# Substitutions in a nanobody modelled against an Asp23/Gls24 family protein

The starting design is a 119-residue nanobody (VHH) that sits against a largely helical surface of an Asp23/Gls24 family envelope stress response protein from Bacillota.

Target sequence, possibly a single domain: MSEKQILNKISEEIIAMSASRAVLGVPGVNHLSDNLIEKIVGKDSPAKGIKVSKEKDKISIDVFVVVDYGVKIPQLAWDIQTTVKEHVLKIINVKVSAVNIHVQGVSLPKKFRRNDE

Starting design: EVQLVESGGGLVQPGGSLRLSCAASGRTDSTIIMGWFRQAPGQEREFVALIVLRLEYTDYSDSAKGRFTISRDNAKNTVYLQMNSLKPEDTGVYFCAAIQFDGGIRTYWGQGTQVTVSS

The predicted pose of the binder on its target:
């Protein structure tokens, strides 16, 4: 692996981790969910449920989330997009061109889940 | 425009310890990542450890994990690599790197410090 390839891989890992922390700070996000394809490909992903794509000088982030029951998904998606773009720019000085939100599921509150007893 | 000066290298017996220092000067406020790379003669420069300054996140190569610790002193703009349980395979020139994101990846390198692990 060339020095340039190592540095590019490191940068993608750091972007993904910064985005992950931003997502998990947004009220209404339950947890980040893996895209199964990312789980199969080689070494561990730098951050679960985050895919960083670079095309020329444009950076896009795909976010795979499970959300809390009762959230307004369009509002939550907007909040995630805004928070990720702001956090990644502020913390690591990276301009993100697009943040795509993929809702993988909804987490039910414990009071709605029956215990199997 | 970041200058990096490594120090703390030397000769040490197998199982010994060294602490490397990397002092950064110049425009350090744009630096996002600091790290250590090493190079043995005839080999490519390889990753050892990194620290993301604003996220307090560290990562290590497989060979460094469990034996090396990267840390920093913000007051002195200095990053350290504590190397424990050193092996002959750790011999090489250790380079400090400062990495900035500025529309792309910009990397600044120090001059390197020699670490030799030998009986």
């Amino acid at each position: 692996m060339s020095e340039k390839q190592i540095l590019n891989k490191i940068s993608e890992e750091i972007i993904a981790m910064s985005a992950s922390r931003a997502v998990l700070g947004v009220p209404g996000v339950n947890h980040l969910s893996d895209n199964l394809i990312e789980k199969i490909v080689g070494k561990d992903s730098p951050a679960k449920g985050i895919k960083v794509s670079k095309e020329k000088d444009k950076i896009s982030i795909d976010v795979f989330v499970v959300v809390d029951y009762g959230v307004k998904i369009p509002q939550l998606a907007w909040d995630i997009q805004t928070t990720v773009k702001e956090h990644v720019l502020k913390i690591i000085n990276v301009k993100v061109s697009a943040v795509n939100i993929h809702v993988q599921g909804v987490s039910l509150p414990k009071k709605f889940r029956r215990n199997d007893e | 425009e970041v200058q990096l000066v490594e120090s703390g290298g030397g000769l040490v017996q197998p199982g010994g310890s060294l602490r490397l220092s990397c002092a950064a000067s110049g425009r350090t406020d744009s630096t996002i990542i600091m790290g250590w790379f090493r190079q043995a003669p005839g080999q490519e420069r390889e990753f050892v450890a990194l620290i993301v300054l604003r996220l307090e996140y560290t990562d290590y190569s497989d060979s460094a994990k469990g034996r090396f610790t990267i840390s920093r002193d913000n007051a002195k703009n200095t990053v350290y690599l504590q190397m424990n349980s050193l092996k002959p395979e750790d011999t090489g020139v250790y380079f400090c790197a400062a990495i900035q994101f500025d529309g792309g990846i910009r990397t600044y390198w120090g001059q390197g410090t020699q670490v030799t692990v030998s009986s």

All structures and changes in binding described here come from computation, not experiment. Residues are numbered sequentially along each chain, without an antibody numbering scheme.

The binder's framework and CDR3 cover the early part of the target helix running from Glu3 to Arg21, and CDR2 covers the later part. All three CDRs also reach target residues between Lys90 and Val94. Each design is made from the reference, the best design so far, and its substitutions are carried forward only if it improves on that reference.

## p.Arg54Tyr, p.Tyr57His and p.Gly103Ala

Binder Arg54 lies against target Ile91 and hydrogen-bonds to the target's Lys90 backbone. Binder Tyr57 covers target Ile14 and Met17, while binder Gly103 has no lasting contact. With the three substitutions, predicted binding is greatly weakened relative to the reference. The design cannot be placed reliably, and no single substitution can be blamed.

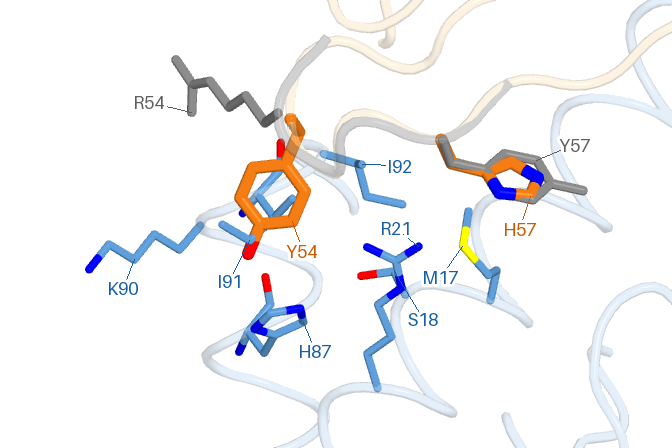
Binder p.Tyr57His and p.Arg54Tyr are overlaid on the earlier pose near target Met17, Lys90 and Ile91, with old side chains gray, new ones orange and target residues blue. Only one of the repeated predictions is pictured each time, with dashes for its possible hydrogen bonds; the description keeps to bonds found in a majority of the models.

## p.Leu55Asn and p.Tyr57Asn

Binder Leu55 touches target Ser18, Arg21 and Ile91, with a backbone hydrogen bond to Arg21, while binder Tyr57 covers target Ile14 and Met17. The variant's predicted affinity is lower than the reference's. Its position is uncertain. Small polar amides probably cover this largely nonpolar patch poorly.

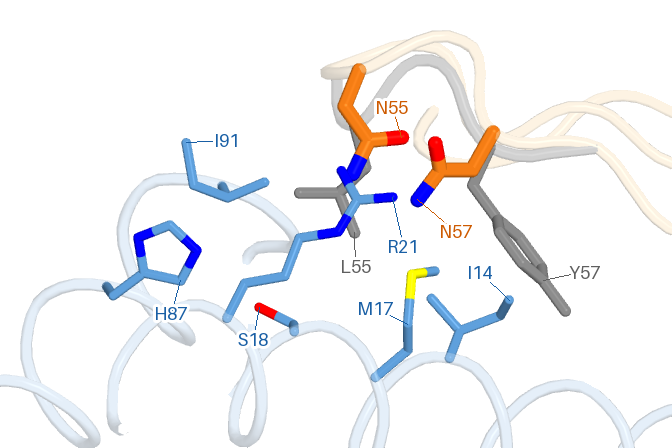
Binder p.Leu55Asn and p.Tyr57Asn are overlaid on the earlier pose near target Ile14, Met17 and Arg21.

## p.Leu55Lys and p.Ile105Ser

Binder Leu55 sits by target Arg21 and Ile91, and binder Ile105 rests on target Leu7, Asn8 and Ser11. With this pair, computed affinity falls sharply. No dependable binding geometry emerges. Lysine could be repelled by target Arg21, and serine offers little nonpolar surface, but the effects are not separated.

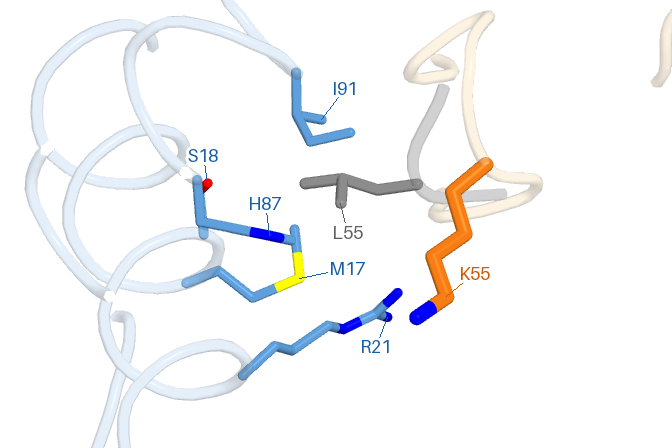
Binder p.Leu55Lys is overlaid on the earlier pose near target Ser18, Arg21 and Ile91.

## p.Ile105Leu

Here only binder Ile105, which meets target Leu7, Asn8 and Ser11, changes. This design is predicted to bind far more weakly than the reference. Its placement is unresolved, so contacts offer no explanation. Leucine differs from isoleucine only in branching, suggesting that shape matters in this background.

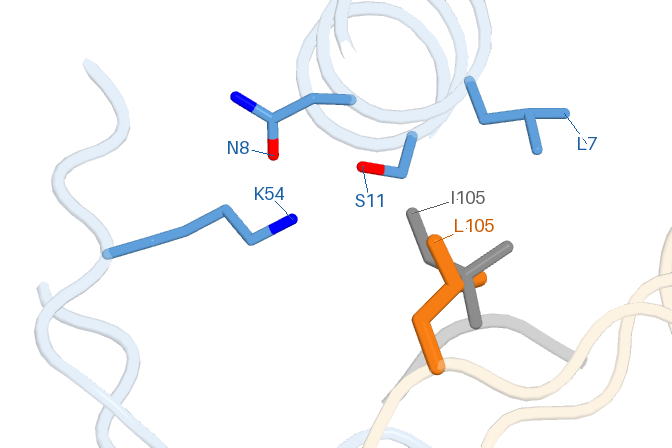
Binder p.Ile105Leu is shown with target Leu7, Asn8 and Ser11.

## p.Thr107Val

Binder Thr107, in CDR3, touches target Leu7. The resulting design is expected to be about as tight a binder as the reference and is not kept. Valine makes the same contact with a similar shape, so the threonine hydroxyl appears dispensable.

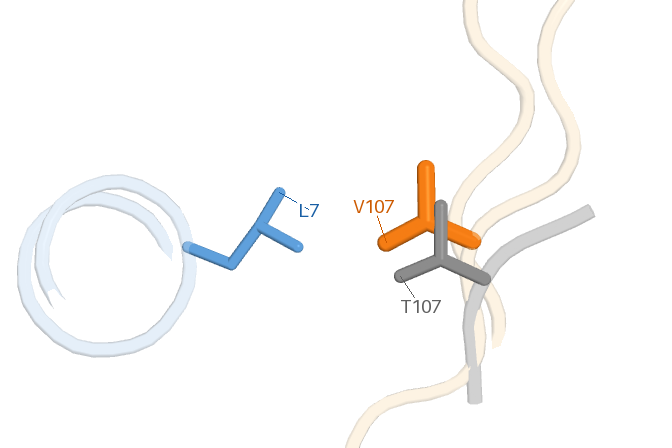
Binder p.Thr107Val is shown beside target Leu7.

## p.Phe101Leu and p.Thr107Val

Binder Phe101 contacts target Ser11, Ile92 and Val94, and its backbone hydrogen-bonds to target Asn93. Binder Thr107 again starts against target Leu7. Predicted binding improves, and this design becomes the reference.

Binder Leu101 and Val107 keep the side-chain contacts, although the hydrogen bond disappears, as does the contact of binder Phe37 with target Ile6. Since p.Thr107Val alone changes little, p.Phe101Leu probably drives the gain. Leucine may fit between the target's helix and loop better than a rigid ring.

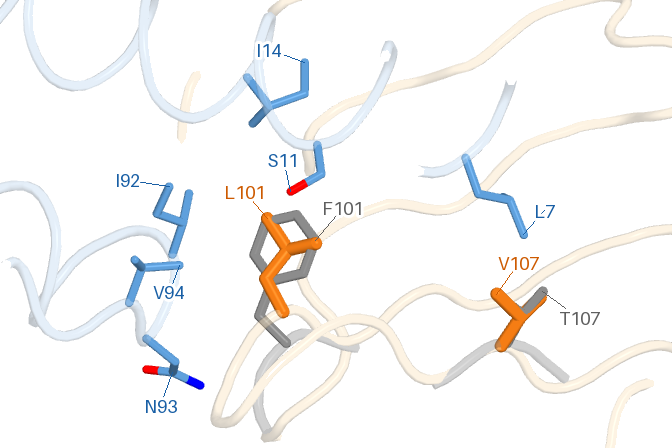
Binder p.Phe101Leu and p.Thr107Val are shown with target Leu7, Ser11, Ile92 and Val94.

## p.Leu50Val

Binder Leu50, in CDR2, lies against target Ile10. The variant's computed affinity is higher than the reference's, and valine is carried forward. It still reaches target Ile10, while binder Phe37 gains contact with target Leu7 and binder Phe47 with target Ile6. The shorter side chain may let the framework settle closer to the helix.

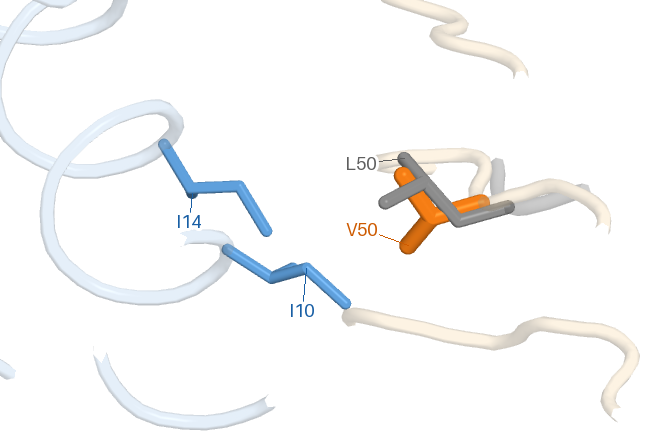
Binder p.Leu50Val is shown with target Ile10 and Ile14.

## p.Ile99Val, p.Leu101Ile and p.Ile105Pro

Binder Ile99 only grazes target Leu7. Binder Leu101 meets target Ser11 and Val94, and binder Ile105 meets target Leu7, Asn8 and Ser11. With these substitutions, predicted affinity drops steeply. The model finds no trustworthy arrangement. Proline could distort CDR3, although the other changes may also contribute.

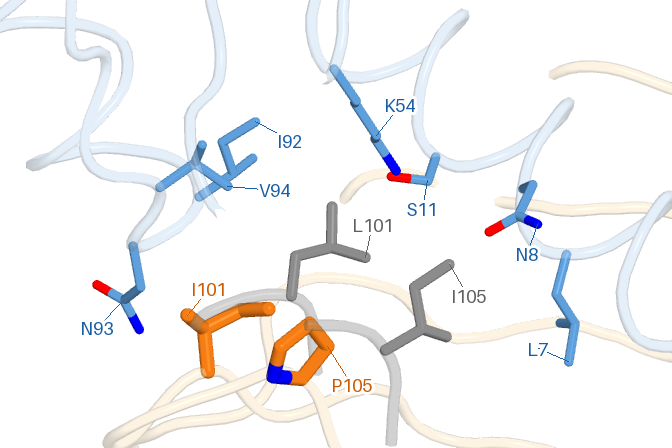
Binder p.Leu101Ile and p.Ile105Pro are overlaid on the earlier pose near target Leu7, Ser11 and Val94.

## p.Ile32Ala, p.Val50Leu and p.Ile105Leu

Binder Ile32 touches target Ile92, binder Val50 touches target Ile10, and binder Ile105 spans target Leu7, Asn8 and Ser11. This design is predicted to bind more strongly than the reference and replaces it.

Binder Ala32 and Leu50 keep their partners, while binder Leu105 gives up target Ser11. Binder Arg54 and the backbone of binder Ser30 gain hydrogen bonds to target Asn93, and binder Leu101 regains target Ile92. Binder Phe47 loses target Ile6, and binder Leu55 loses target Ser18 and its bond to target Arg21.

Alanine may let CDR1 approach the target loop, but no substitution is isolated here. Leucine at binder position 105, very unfavorable in the starting design, is evidently acceptable in this setting.

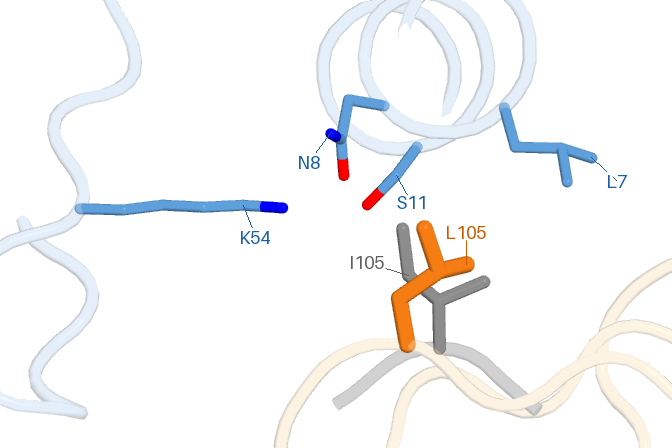
Binder p.Ile105Leu is shown with target Leu7, Asn8 and Ser11.

## p.Leu101Phe and p.Leu105Ile

Binder Leu101 contacts target Ser11, Ile92 and Val94, and binder Leu105 contacts target Leu7 and Asn8. Restoring both starting residues gives a far looser predicted binder than the reference. Their contacts persist, and binder Ile105 adds target Ser11, but binder Ser30, Arg54 and Asp102 all lose interactions with target Asn93. The pair may hold the binder away from that loop.

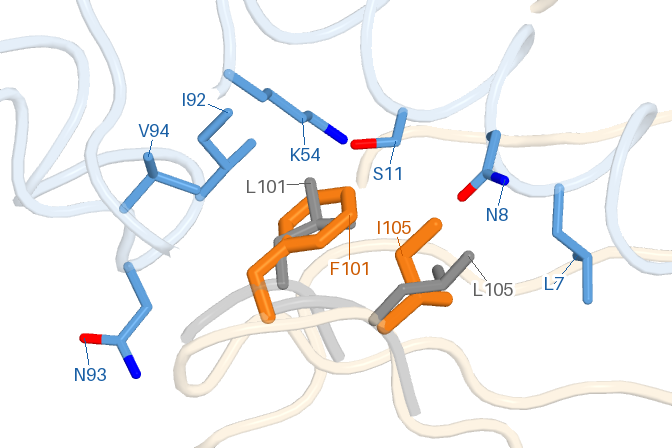
Binder p.Leu101Phe and p.Leu105Ile are shown with target Leu7, Ser11, Ile92 and Asn93.

## p.Val52Ile

Binder Val52 rests on target Ile14. With isoleucine, modelled binding is weakened relative to the reference. That contact survives, but binder Leu50 shifts from target Ile10 to Ile14, binder Tyr57 leaves target Ile14, and binder Phe37 picks up target Ile10. The added carbon seems to crowd an already filled space.

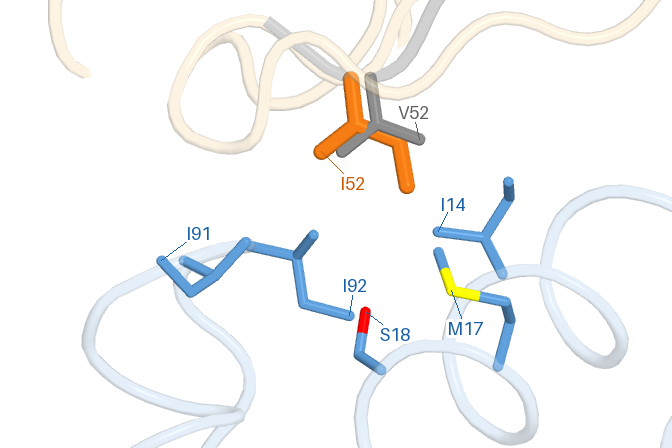
Binder p.Val52Ile is shown with target Ile14, Met17 and Ile91.

## p.Gly103Leu

Binder Gly103, in CDR3, has no consistent partner on the target. The variant's predicted affinity is about the same as the reference's, and glycine stays. Leucine finds no partner either, suggesting that this position lies outside the interface.

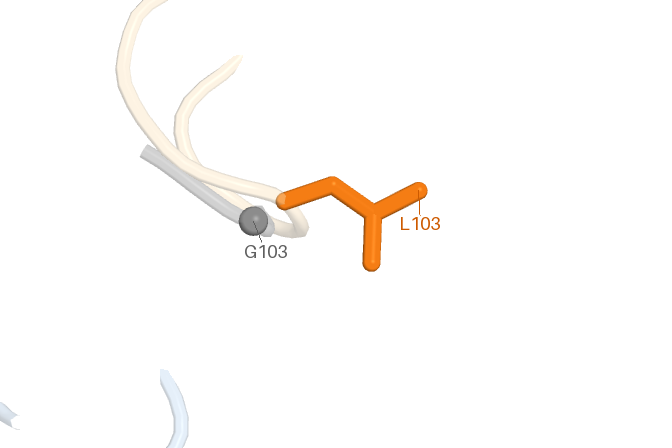
Binder p.Gly103Leu is shown with no target residue near enough to draw.

## p.Arg54Gly

Binder Arg54 leans on target Ile91 and hydrogen-bonds to target Asn93. With glycine, computed affinity falls. The hydrogen bond is gone and the Ile91 contact is marginal, although binder Leu55 regains target Ser18. Arginine probably contributes through both its aliphatic stem and its polar tip.

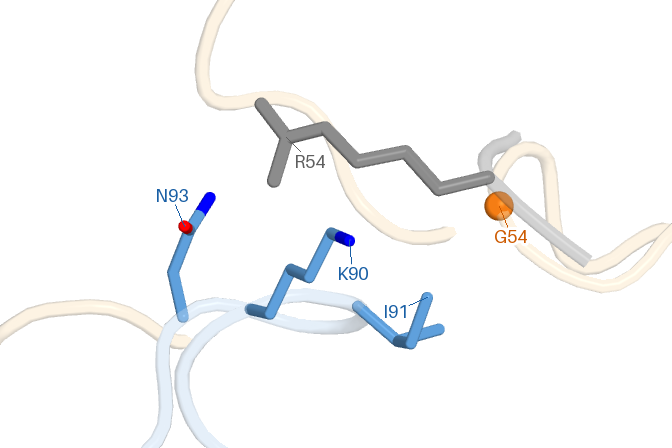
Binder p.Arg54Gly is shown with target Lys90, Ile91 and Asn93.

## p.Glu56Trp, p.Tyr57Gln and p.Leu101Trp

Binder Glu56 has no stable contact. Binder Tyr57 covers target Ile14, Met17 and Arg21, and binder Leu101 meets target Ser11, Ile92 and Val94. This design is expected to bind much more weakly than the reference. Its orientation cannot be established. Bulk at binder position 101 and loss of the tyrosine ring are both plausible causes.

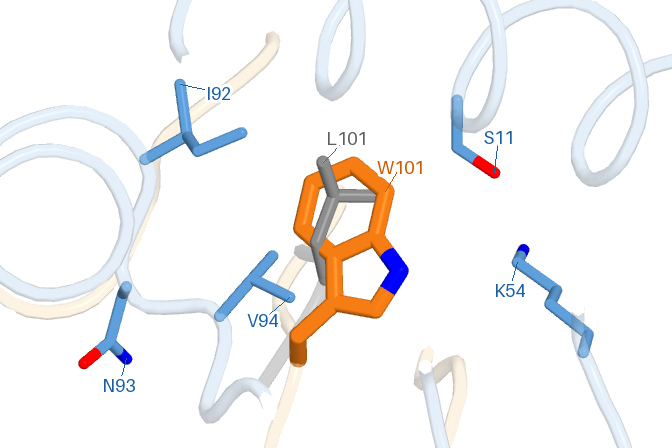
Binder p.Leu101Trp is shown with target Ser11, Ile92 and Val94.

## p.Leu55Tyr and p.Leu101Phe

Binder Leu55 touches target Met17 and Ile91, while binder Leu101 touches target Ser11, Ile92 and Val94. The resulting design is a much looser predicted binder than the reference.

Binder Tyr55 trades target Met17 for Arg21 and His87, hydrogen-bonding to the latter. Binder Phe101 keeps the packing and adds a backbone bond to target Asn93, and binder Arg54 bonds to the target's Lys90 backbone. However, binder Ser30, Arg54 and Asp102 again lose target Asn93. This recurring loss points toward phenylalanine without isolating it.

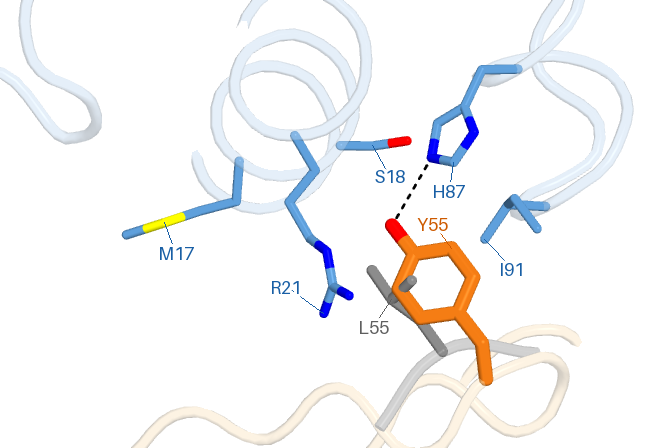
Binder p.Leu55Tyr is shown with target Arg21, His87 and Ile91.

## p.Arg54Tyr, p.Leu55Trp and p.Asp102Glu

Binder Arg54 engages target Ile91 and Asn93, binder Leu55 touches target Met17 and Ile91, and binder Asp102 touches target Asn93. Predicted binding is weakened relative to the reference.

Binder Trp55 adds target Ser18 and Arg21, binder Val52 gains target Met17, and binder Glu102 keeps its contact. Binder Tyr54 retains only target Ile91, binder Ser30 loses its bond to target Asn93, and binder Tyr57 loses target Ile14. The wider aromatic contact apparently fails to offset these losses.

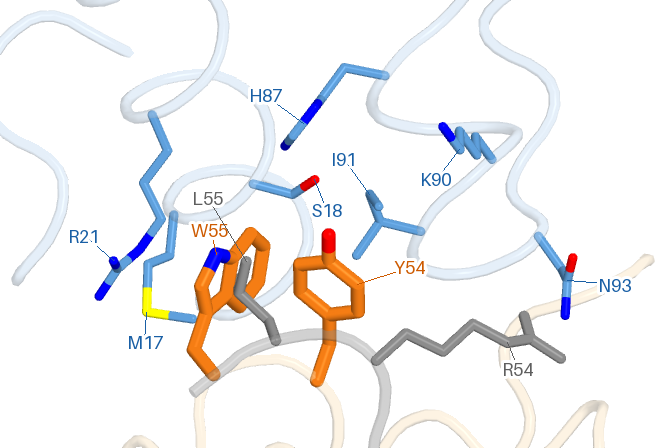
Binder p.Leu55Trp and p.Arg54Tyr are shown with target Met17, Arg21, Ile91 and Asn93.

## p.Leu50Ala, p.Leu105Met and p.Val107Ala

Binder Leu50 touches target Ile10, binder Leu105 touches target Leu7 and Asn8, and binder Val107 touches target Leu7. The variant's computed affinity is far lower than the reference's.

Binder Met105 and Ala107 keep their partners, but binder Ala50 no longer reaches the target. Binder Phe37 and Ile99 gain helix contacts, while binder Leu101 loses target Ser11 and binder Ser30 and Asp102 lose target Asn93. Together, the substitutions may leave gaps that shift the binder.

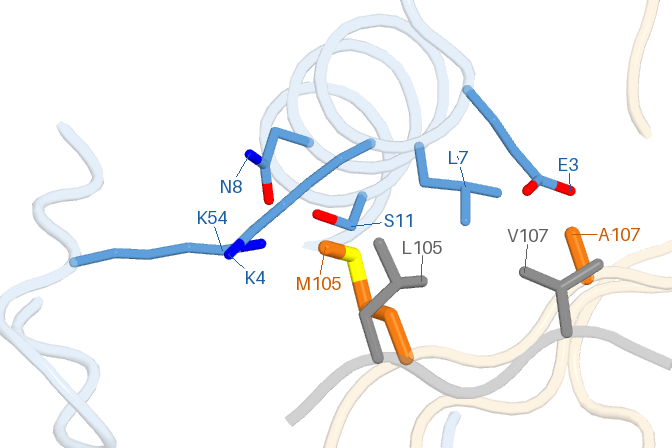
Binder p.Leu105Met and p.Val107Ala are shown with target Leu7, Asn8 and Ser11.

## p.Ser30Ala and p.Tyr57Thr

The backbone of binder Ser30 hydrogen-bonds to target Asn93, and binder Tyr57 covers target Ile14, Met17 and Arg21. With this pair, predicted affinity falls. Binder Ala30 preserves the backbone bond. Binder Thr57 keeps target Met17 and bonds to target Arg21 but loses target Ile14, while binder Arg54 gains a bond to the target's Lys90 backbone. Reduced nonpolar cover is the likelier cause, though neither change is tested alone.

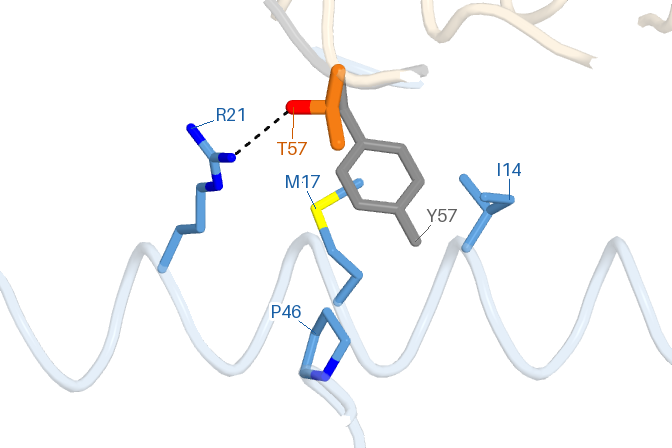
Binder p.Tyr57Thr is shown with target Ile14, Met17 and Arg21.

## The final design and what the target favors

The best design carries p.Ile32Ala, p.Phe101Leu, p.Ile105Leu and p.Thr107Val, with position 50 back at leucine. Its interface is modelled with confidence, and its predicted binding is far better than the starting design's.

Final design: EVQLVESGGGLVQPGGSLRLSCAASGRTDSTAIMGWFRQAPGQEREFVALIVLRLEYTDYSDSAKGRFTISRDNAKNTVYLQMNSLKPEDTGVYFCAAIQLDGGLRVYWGQGTQVTVSS

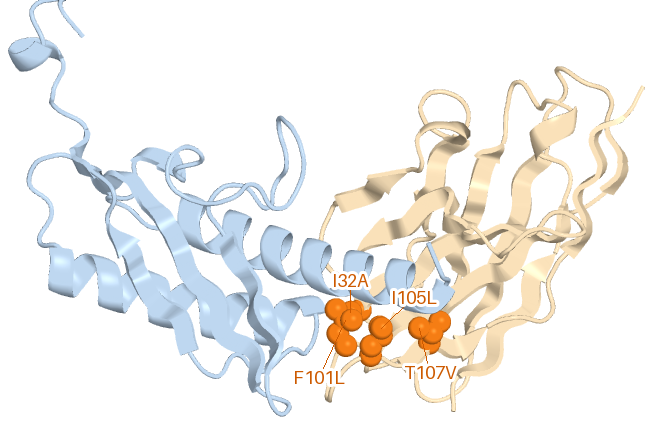
The final complex shows the target in pale blue and the binder in pale orange, with side chains that differ from the start as orange spheres.

The predictions favor closely fitted nonpolar side chains along target Leu7, Ile10, Ile14 and Met17. On the binder, this means leucine or valine at 50, valine at 52, leucine at 55 and tyrosine at 57. Binder position 107 accepts valine or threonine, and the choice between leucine and isoleucine at 105 depends on the other substitutions. Framework residues Phe37, Phe47 and Trp109 add packing, and Arg45 forms a salt bridge with target Glu3, though none is varied.

Around target Ile91 to Val94, the predictions favor binder Leu101 and Arg54, with Ala32 in the best combination. This arrangement comes with hydrogen bonds to target Asn93 from binder Arg54 and the backbones of binder Asp29 and Ser30.

They disfavor extra bulk at binder position 52 and removal of the side chain at 54. In combinations, they also disfavor aromatic residues at 101, polar or aromatic replacements at 55, smaller residues at 57 and alanine at 50. Added hydrophobicity at 103 brings nothing, and new contacts appear to be of little use when they cost the fit around target Ile14 and Asn93.